The starting design was a 124-residue nanobody (VHH), modelled with all three CDRs against a patch of loops and strands on a bacterial MORN repeat-containing protein.

Target: MDWLWTWSGTYFGYREGDNLWTYDGRHVGRFTGTDVFACDGAYLGELIGDNRLITDRAKLGWRQDGFTPFETRIVYACCADYIGYEMDAGYEDFPAPKALTAKHNRERAARRYRTREQADAAVF

Starting nanobody: QVQLQESGGGLEQAGDSLRLSCAASGLTSSLVLSGWFRQAPGKEREFVAYIRLKLGSTYYTNSVKGRFTISRDNAKNTVYLQMNSLKPEDTAVYYCARSRNFENSRTVEGYDYWGQGTQVTVSS

Co-folded model of the target and the binder:
């Protein structure tokens, strides 16, 4: 079990095997290598270094097959937040654990996809 | 398990250029940050520059900003320090270092692995 934080330093939860869990015991993602996908298959972000989660904006349209989340677990003791890092160009922070739901993931992916389409159309 | 080897040091005149290389070998896939430090005789090792290997962002200490450029070739697992407009005060042993995280990225304590150093001497 490896405790994880977002790029901004928010305590997120933990990795167990290939599964991403929030601090409050929700199964919210699955790892493929360092990439993390939500239960509906939408890319959420990726693991950098030992313990930081970030989202690469170029990958927001990436998808894999979905999965059925495991049942909610009994929570572990919380960790303190860390200091956040300055954001790199082309990246954004990983979603906070309180924001992650199946609905939130679908809405976030749809908004990013539409924005990319609008930007591409504007180039013409 | 991780070895870092600096190369490219030597004797230069003020105003000249020199490029240092740092080749990494071993179990390096978890290393996300590469830095250069230098140590002049009788002084403590001081931070020069870092690069976030996957993300690409860089940071420089003020005394080298605009003169030095850190870069990477991920295919060769090598990081470079291009040193332009060399000054006698750049004379030092230069060390490359790598870390598994981004904590304390501008201090010696922030780095897990170190090379043995390469001498750079700049005559007036």

Residues are numbered sequentially along each chain, not by an antibody scheme. All structures and effects described here were predicted by computation, and none was checked by experiment.

Binder Val32 (CDR1) rested on target Ile48 and Gly49. In CDR2, binder Arg52 formed a salt bridge with target Asp88 and a hydrogen bond to the Glu86 backbone, while binder Ser57 hydrogen-bonded to Asp88. Binder Lys54 paired with target Glu46 and lay against Ile48, near the like-charged Lys59, and binder Leu55 touched target Trp7, Asp88 and Tyr91. In CDR3, binder Arg100 paired with target Asp50, and binder Phe102 covered target Trp7, Ile48 and Tyr85. Binder Glu103 made a salt bridge with target Arg52 and a hydrogen bond to Tyr85. Each mutant was made from, and compared with, the best design up to that point, called the parent.

R100G ranked worse than the parent. Glycine removed the CDR3 side chain that had paired with target Asp50, and the mutant could not be placed reliably on the target. Both the missing charge and a more flexible loop may have contributed.

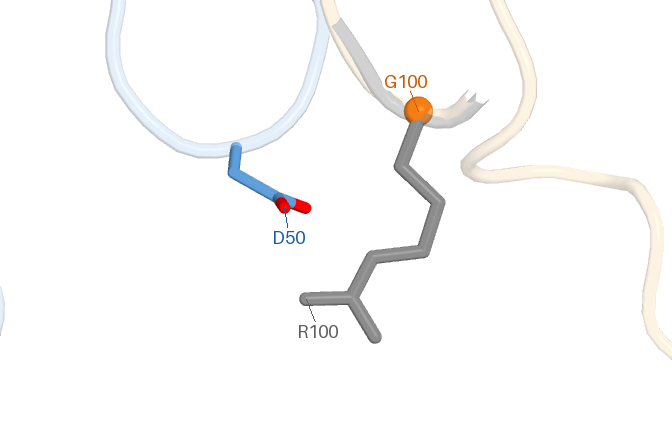
R100G laid onto the parent's pose near target Asp50, with the old side chain gray, the new residue orange and the target blue. These views use one predicted model apiece and draw its polar contacts as dashes; some don't hold up in repeat predictions, and the text doesn't count them.

R100E was disfavored by the calculation. No dependable pose emerged, but a carboxylate in place of the arginine would be expected to repel target Asp50, its former partner.

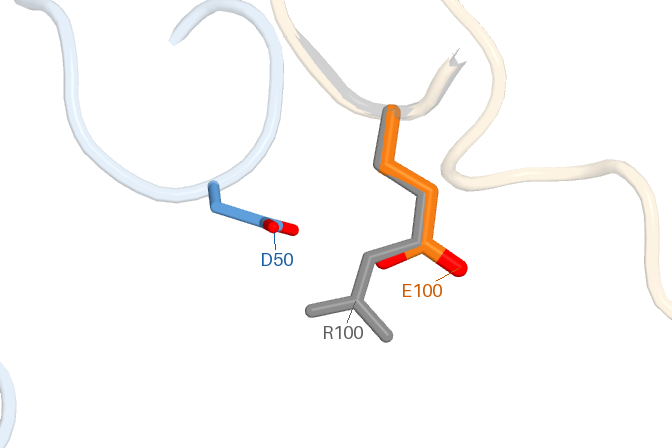
R100E laid onto the parent's pose beside target Asp50.

With S57T/F102S, predicted affinity fell, and the binding mode became uncertain. Threonine kept a hydroxyl at the position that had bonded to target Asp88, whereas serine gave up the ring that had covered target Trp7, Ile48 and Tyr85. The lost hydrophobic contact seemed the likelier cause, although the mutations were not separated.

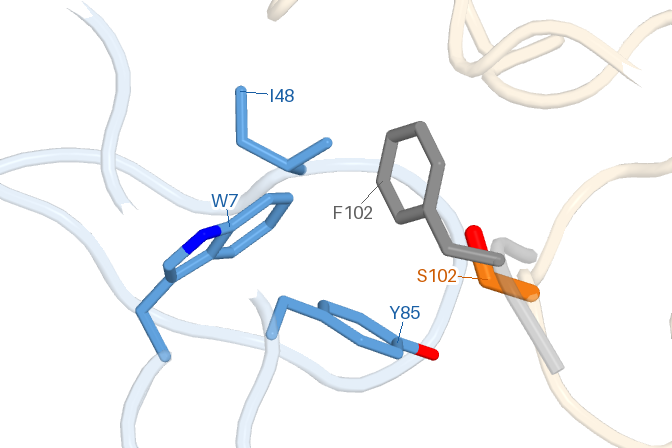
F102S with target Trp7, Ile48 and Tyr85.

S30N left the ranking essentially unchanged and was not kept. Binder Ser30, in CDR1, had made no lasting contact, and the asparagine only grazed target Asp50. Elsewhere, binder Glu103 lost its hydrogen bond to target Tyr85.

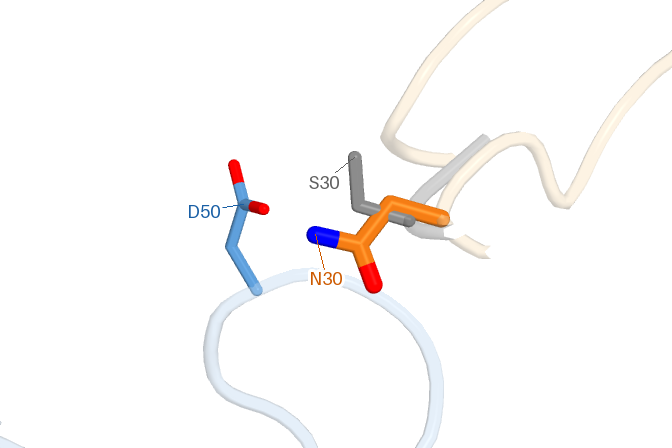
S30N beside target Asp50.

R52N/T107K came out behind in the prediction and had no well-defined pose. The short, neutral asparagine could not reproduce the salt bridge from binder Arg52 to target Asp88. Binder Thr107, in CDR3, had no consistent target contact, but an effect of the new lysine could not be excluded.

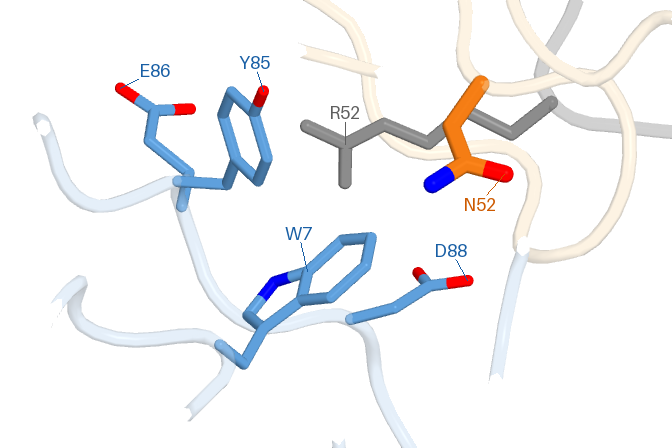
Binder R52N with target Trp7, Tyr85, Glu86 and Asp88.

R52S/L55H/E103L was predicted to bind worse. It removed the binder's charged partners for target Asp88 and target Arg52, and substituted a polar ring for the leucine beside target Trp7 and Tyr91. The complex was not modelled convincingly, and no single mutation could be blamed.

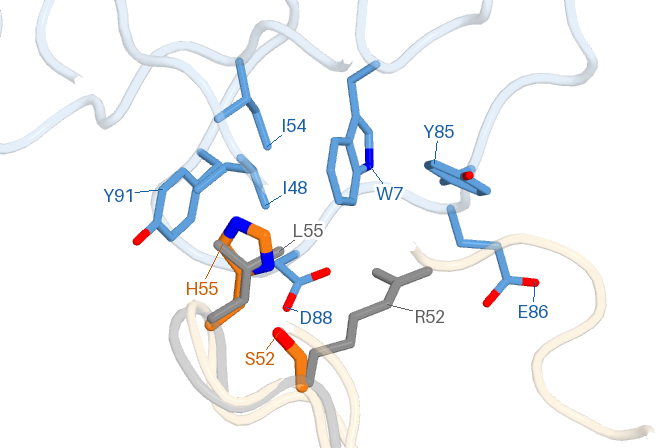
Binder L55H and R52S on the parent's pose, among target residues including Trp7, Glu86, Asp88 and Tyr91.

F102Y ranked about level with the parent, which was retained. Tyrosine still lay against target Trp7 and Tyr85, though no longer against Ile48, suggesting that the added hydroxyl was tolerated without net benefit.

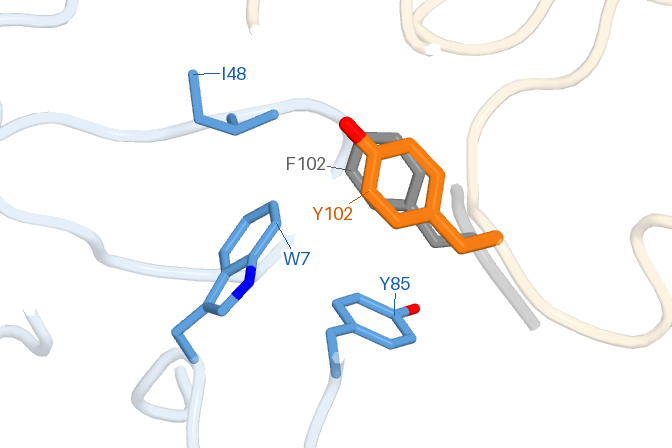
F102Y with target Trp7, Ile48 and Tyr85.

K54G/L55Y lowered the predicted affinity and left the pose unresolved. Glycine gave up the lysine's salt bridge to target Glu46 and its contact with Ile48, while tyrosine added bulk and a hydroxyl where leucine had met target Trp7 and Tyr91. Either change could have been responsible.

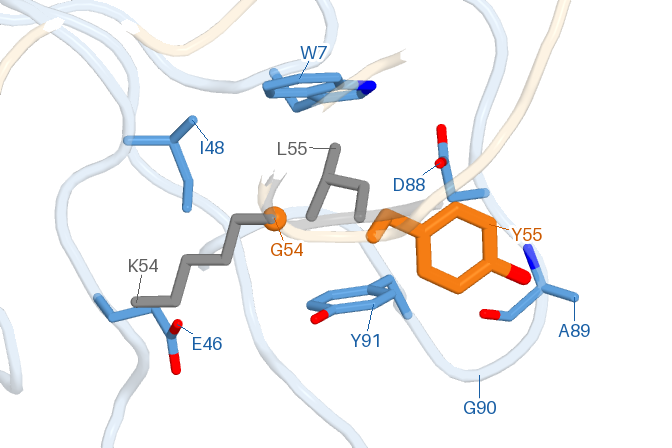
K54G and L55Y on the parent's pose, near target Trp7, Glu46, Ile48, Asp88 and Tyr91.

E103Y/T107L ranked far better and became the parent. In place of the glutamate's salt bridge and its bond to target Tyr85, binder Tyr103 hydrogen-bonded to target Arg52 and the Ile83 backbone and laid its ring against Ile83 and Tyr85. Binder residue 107 made no steady contact before or after, so the tyrosine's combination of polar and nonpolar contacts probably explained the gain, although it was not introduced alone. The gain came even though binder Val32 lost contact with target Gly49 and binder Lys54 drew away from target Glu46, as well as from the like-charged Lys59.

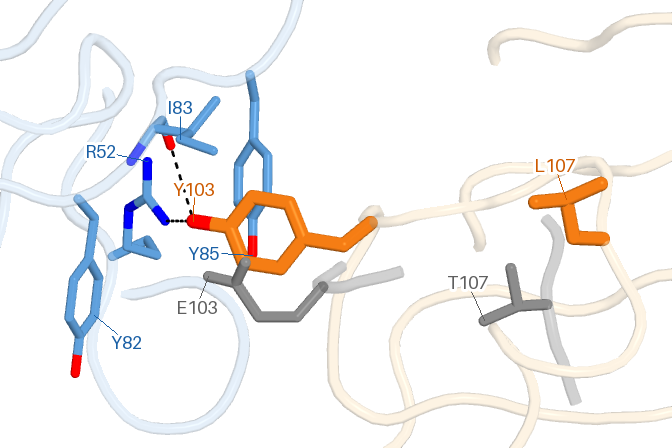
E103Y and T107L with target Arg52, Tyr82, Ile83 and Tyr85.

S30N/L55F/F102L raised the predicted affinity, and all three mutations were carried forward. Where serine had only brushed target Gly49 and Asp50, binder Asn30 sat against both and hydrogen-bonded to Asp50. Binder Phe55 kept the leucine's contacts with target Trp7, Asp88 and Tyr91 and also reached Ile48 and Ile54, apparently filling this largely hydrophobic site more completely. Binder Leu102 stayed on target Trp7 and Tyr85, and its backbone gained a hydrogen bond to Tyr85. The credit could not be apportioned, and S30N alone had been neutral in the starting design.

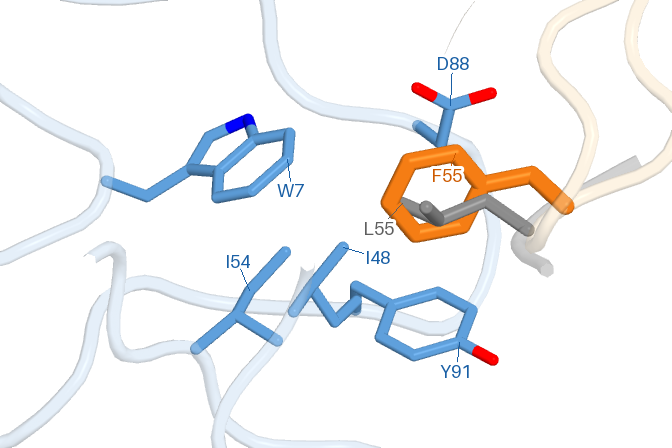
L55F with target Trp7, Ile48, Ile54, Asp88 and Tyr91.

F55Y/R100K was strongly disfavored, and the calculation settled on no trustworthy pose. A hydroxyl may have been hard to accommodate where the phenyl ring had met target Ile48 and Ile54. Lysine kept the charge that had paired with target Asp50, but lacked arginine's reach and hydrogen-bonding geometry.

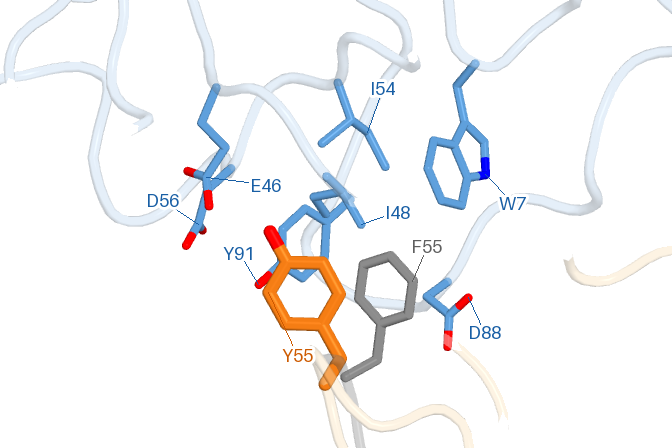
F55Y on the parent's pose, among target residues including Trp7, Ile48, Ile54 and Tyr91.

R52H ranked far worse and could not be positioned with confidence. Histidine, shorter and mostly uncharged, was presumably unable to maintain the links from binder Arg52 to target Asp88 and the Glu86 backbone.

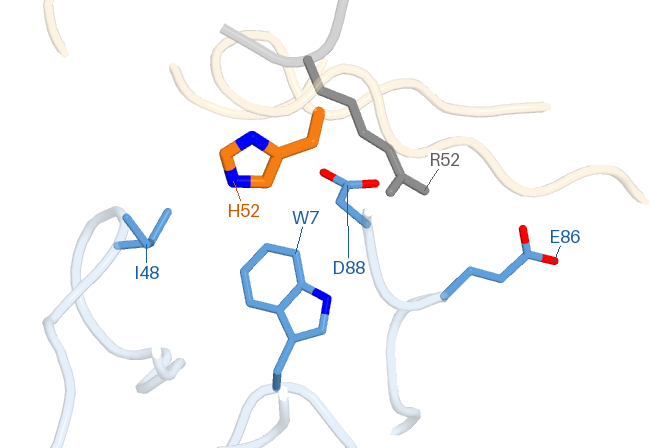
Binder R52H with target Trp7, Ile48, Glu86 and Asp88.

R52K came out ahead in the prediction and became the parent. Binder Lys52 preserved the salt bridge to target Asp88 but dropped the hydrogen bond to the Glu86 backbone. Alongside the histidine, asparagine and serine mutants, this suggested that a long, positively charged side chain mattered more than that bond. The contacts did not explain why lysine surpassed arginine.

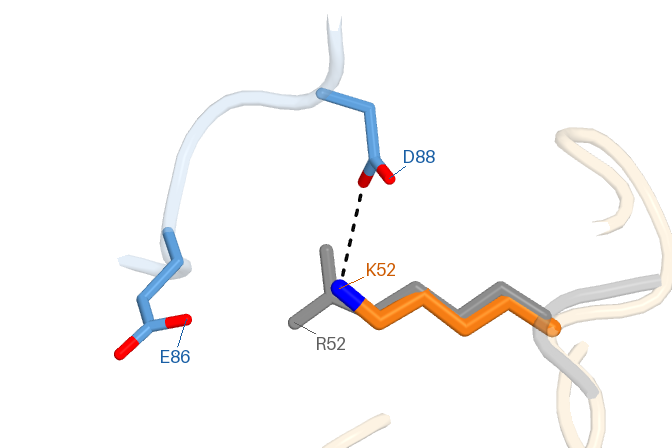
Binder R52K with target Glu86 and Asp88.

With Y103D, predicted affinity fell sharply. Aspartate formed a salt bridge with target Arg52 and both touched and hydrogen-bonded to Tyr85, but the tyrosine's contacts with target Ile83 disappeared. Binder Asn30 also lost its packing against target Gly49 and Asp50, while binder Arg100 gained some against Asp50. This single mutation supported the view that the tyrosine's ring and reach were worth more here than a charge pair.

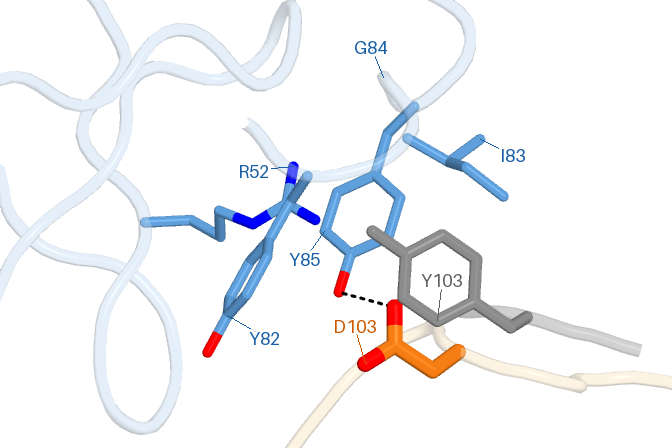
Y103D with target Arg52, Tyr82, Ile83, Gly84 and Tyr85.

R100E, now made in the current parent, was predicted to bind far worse. The salt bridge gave way to a glutamate close to target Asp50, and binder Asn30 slipped off target Gly49. Repulsion between the carboxylates would fit the result in both backgrounds.

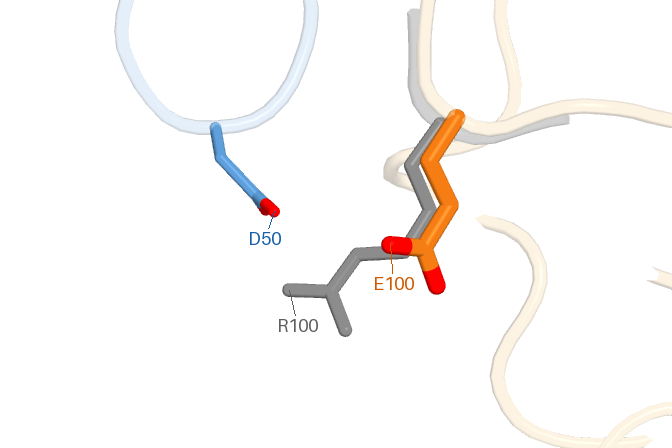
R100E beside target Asp50.

N30F/F55Y/Y103W finished far behind the parent, without a credible pose. Phenylalanine could not supply the asparagine's side-chain hydrogen bonding near target Asp50, and tryptophan lacked the tyrosine's hydroxyl where bonds to target Arg52 and Ile83 had formed. Tyrosine at binder position 55 again accompanied a poorer prediction, though always together with other mutations.

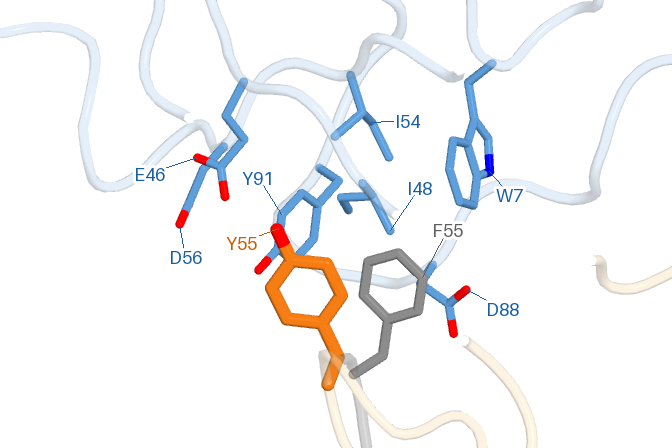
F55Y laid onto the parent's pose near target Trp7, Ile48, Ile54 and Tyr91.

F55N/S57K brought a large drop in predicted affinity, and the mutant's placement was unreliable. Asparagine removed the ring that had spanned target Trp7, Ile48, Ile54 and Tyr91, and lysine replaced the serine bonded to target Asp88. Any attraction between that lysine and Asp88 apparently failed to compensate.

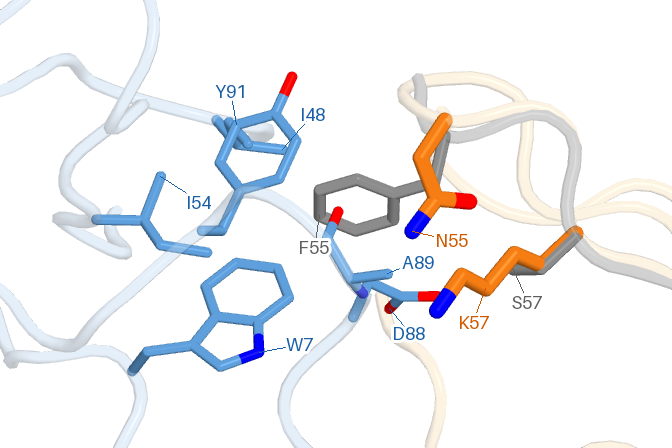
F55N and S57K on the parent's pose, with target Trp7, Ile48, Ile54, Asp88, Ala89 and Tyr91.

The best design overall was the parent established by R52K, carrying S30N/R52K/L55F/F102L/E103Y/T107L. It ranked far better than the starting nanobody, and its interface was predicted with confidence.

Final nanobody: QVQLQESGGGLEQAGDSLRLSCAASGLTSNLVLSGWFRQAPGKEREFVAYIKLKFGSTYYTNSVKGRFTISRDNAKNTVYLQMNSLKPEDTAVYYCARSRNLYNSRLVEGYDYWGQGTQVTVSS

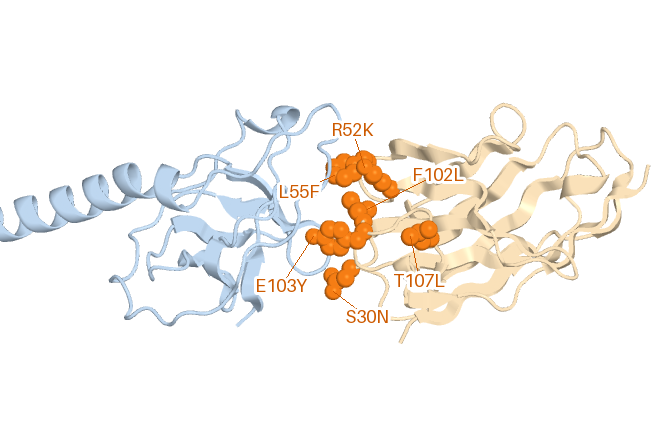
The final complex, with the target pale blue, the binder pale orange and the side chains that differ from the start as orange spheres.

Taken together, the predictions favored a binder that covered the hydrophobic surface around target Trp7, Ile48, Ile54, Tyr85 and Tyr91 while meeting the nearby acids with positive charges. Binder Phe55 and Leu102 provided the cover, with aromatic residues also accommodated at 102. At binder position 103, tyrosine was preferred to an acid, probably because it could lie on target Ile83 and Tyr85 while still hydrogen-bonding to target Arg52. The favored charges were binder Lys52, ahead of arginine, opposite target Asp88, and binder Arg100 opposite target Asp50. The small polar binder residues Ser57 and Asn30 hydrogen-bonded to those same aspartates, and binder Lys54 again paired with target Glu46 in the final model.

The calculation disfavored glycine or glutamate at binder position 100, histidine at 52 and aspartate at 103. On the weaker evidence of combined mutations, it also argued against short neutral residues at 52, serine at 102, and side chains bearing polar groups, tyrosine included, at 55.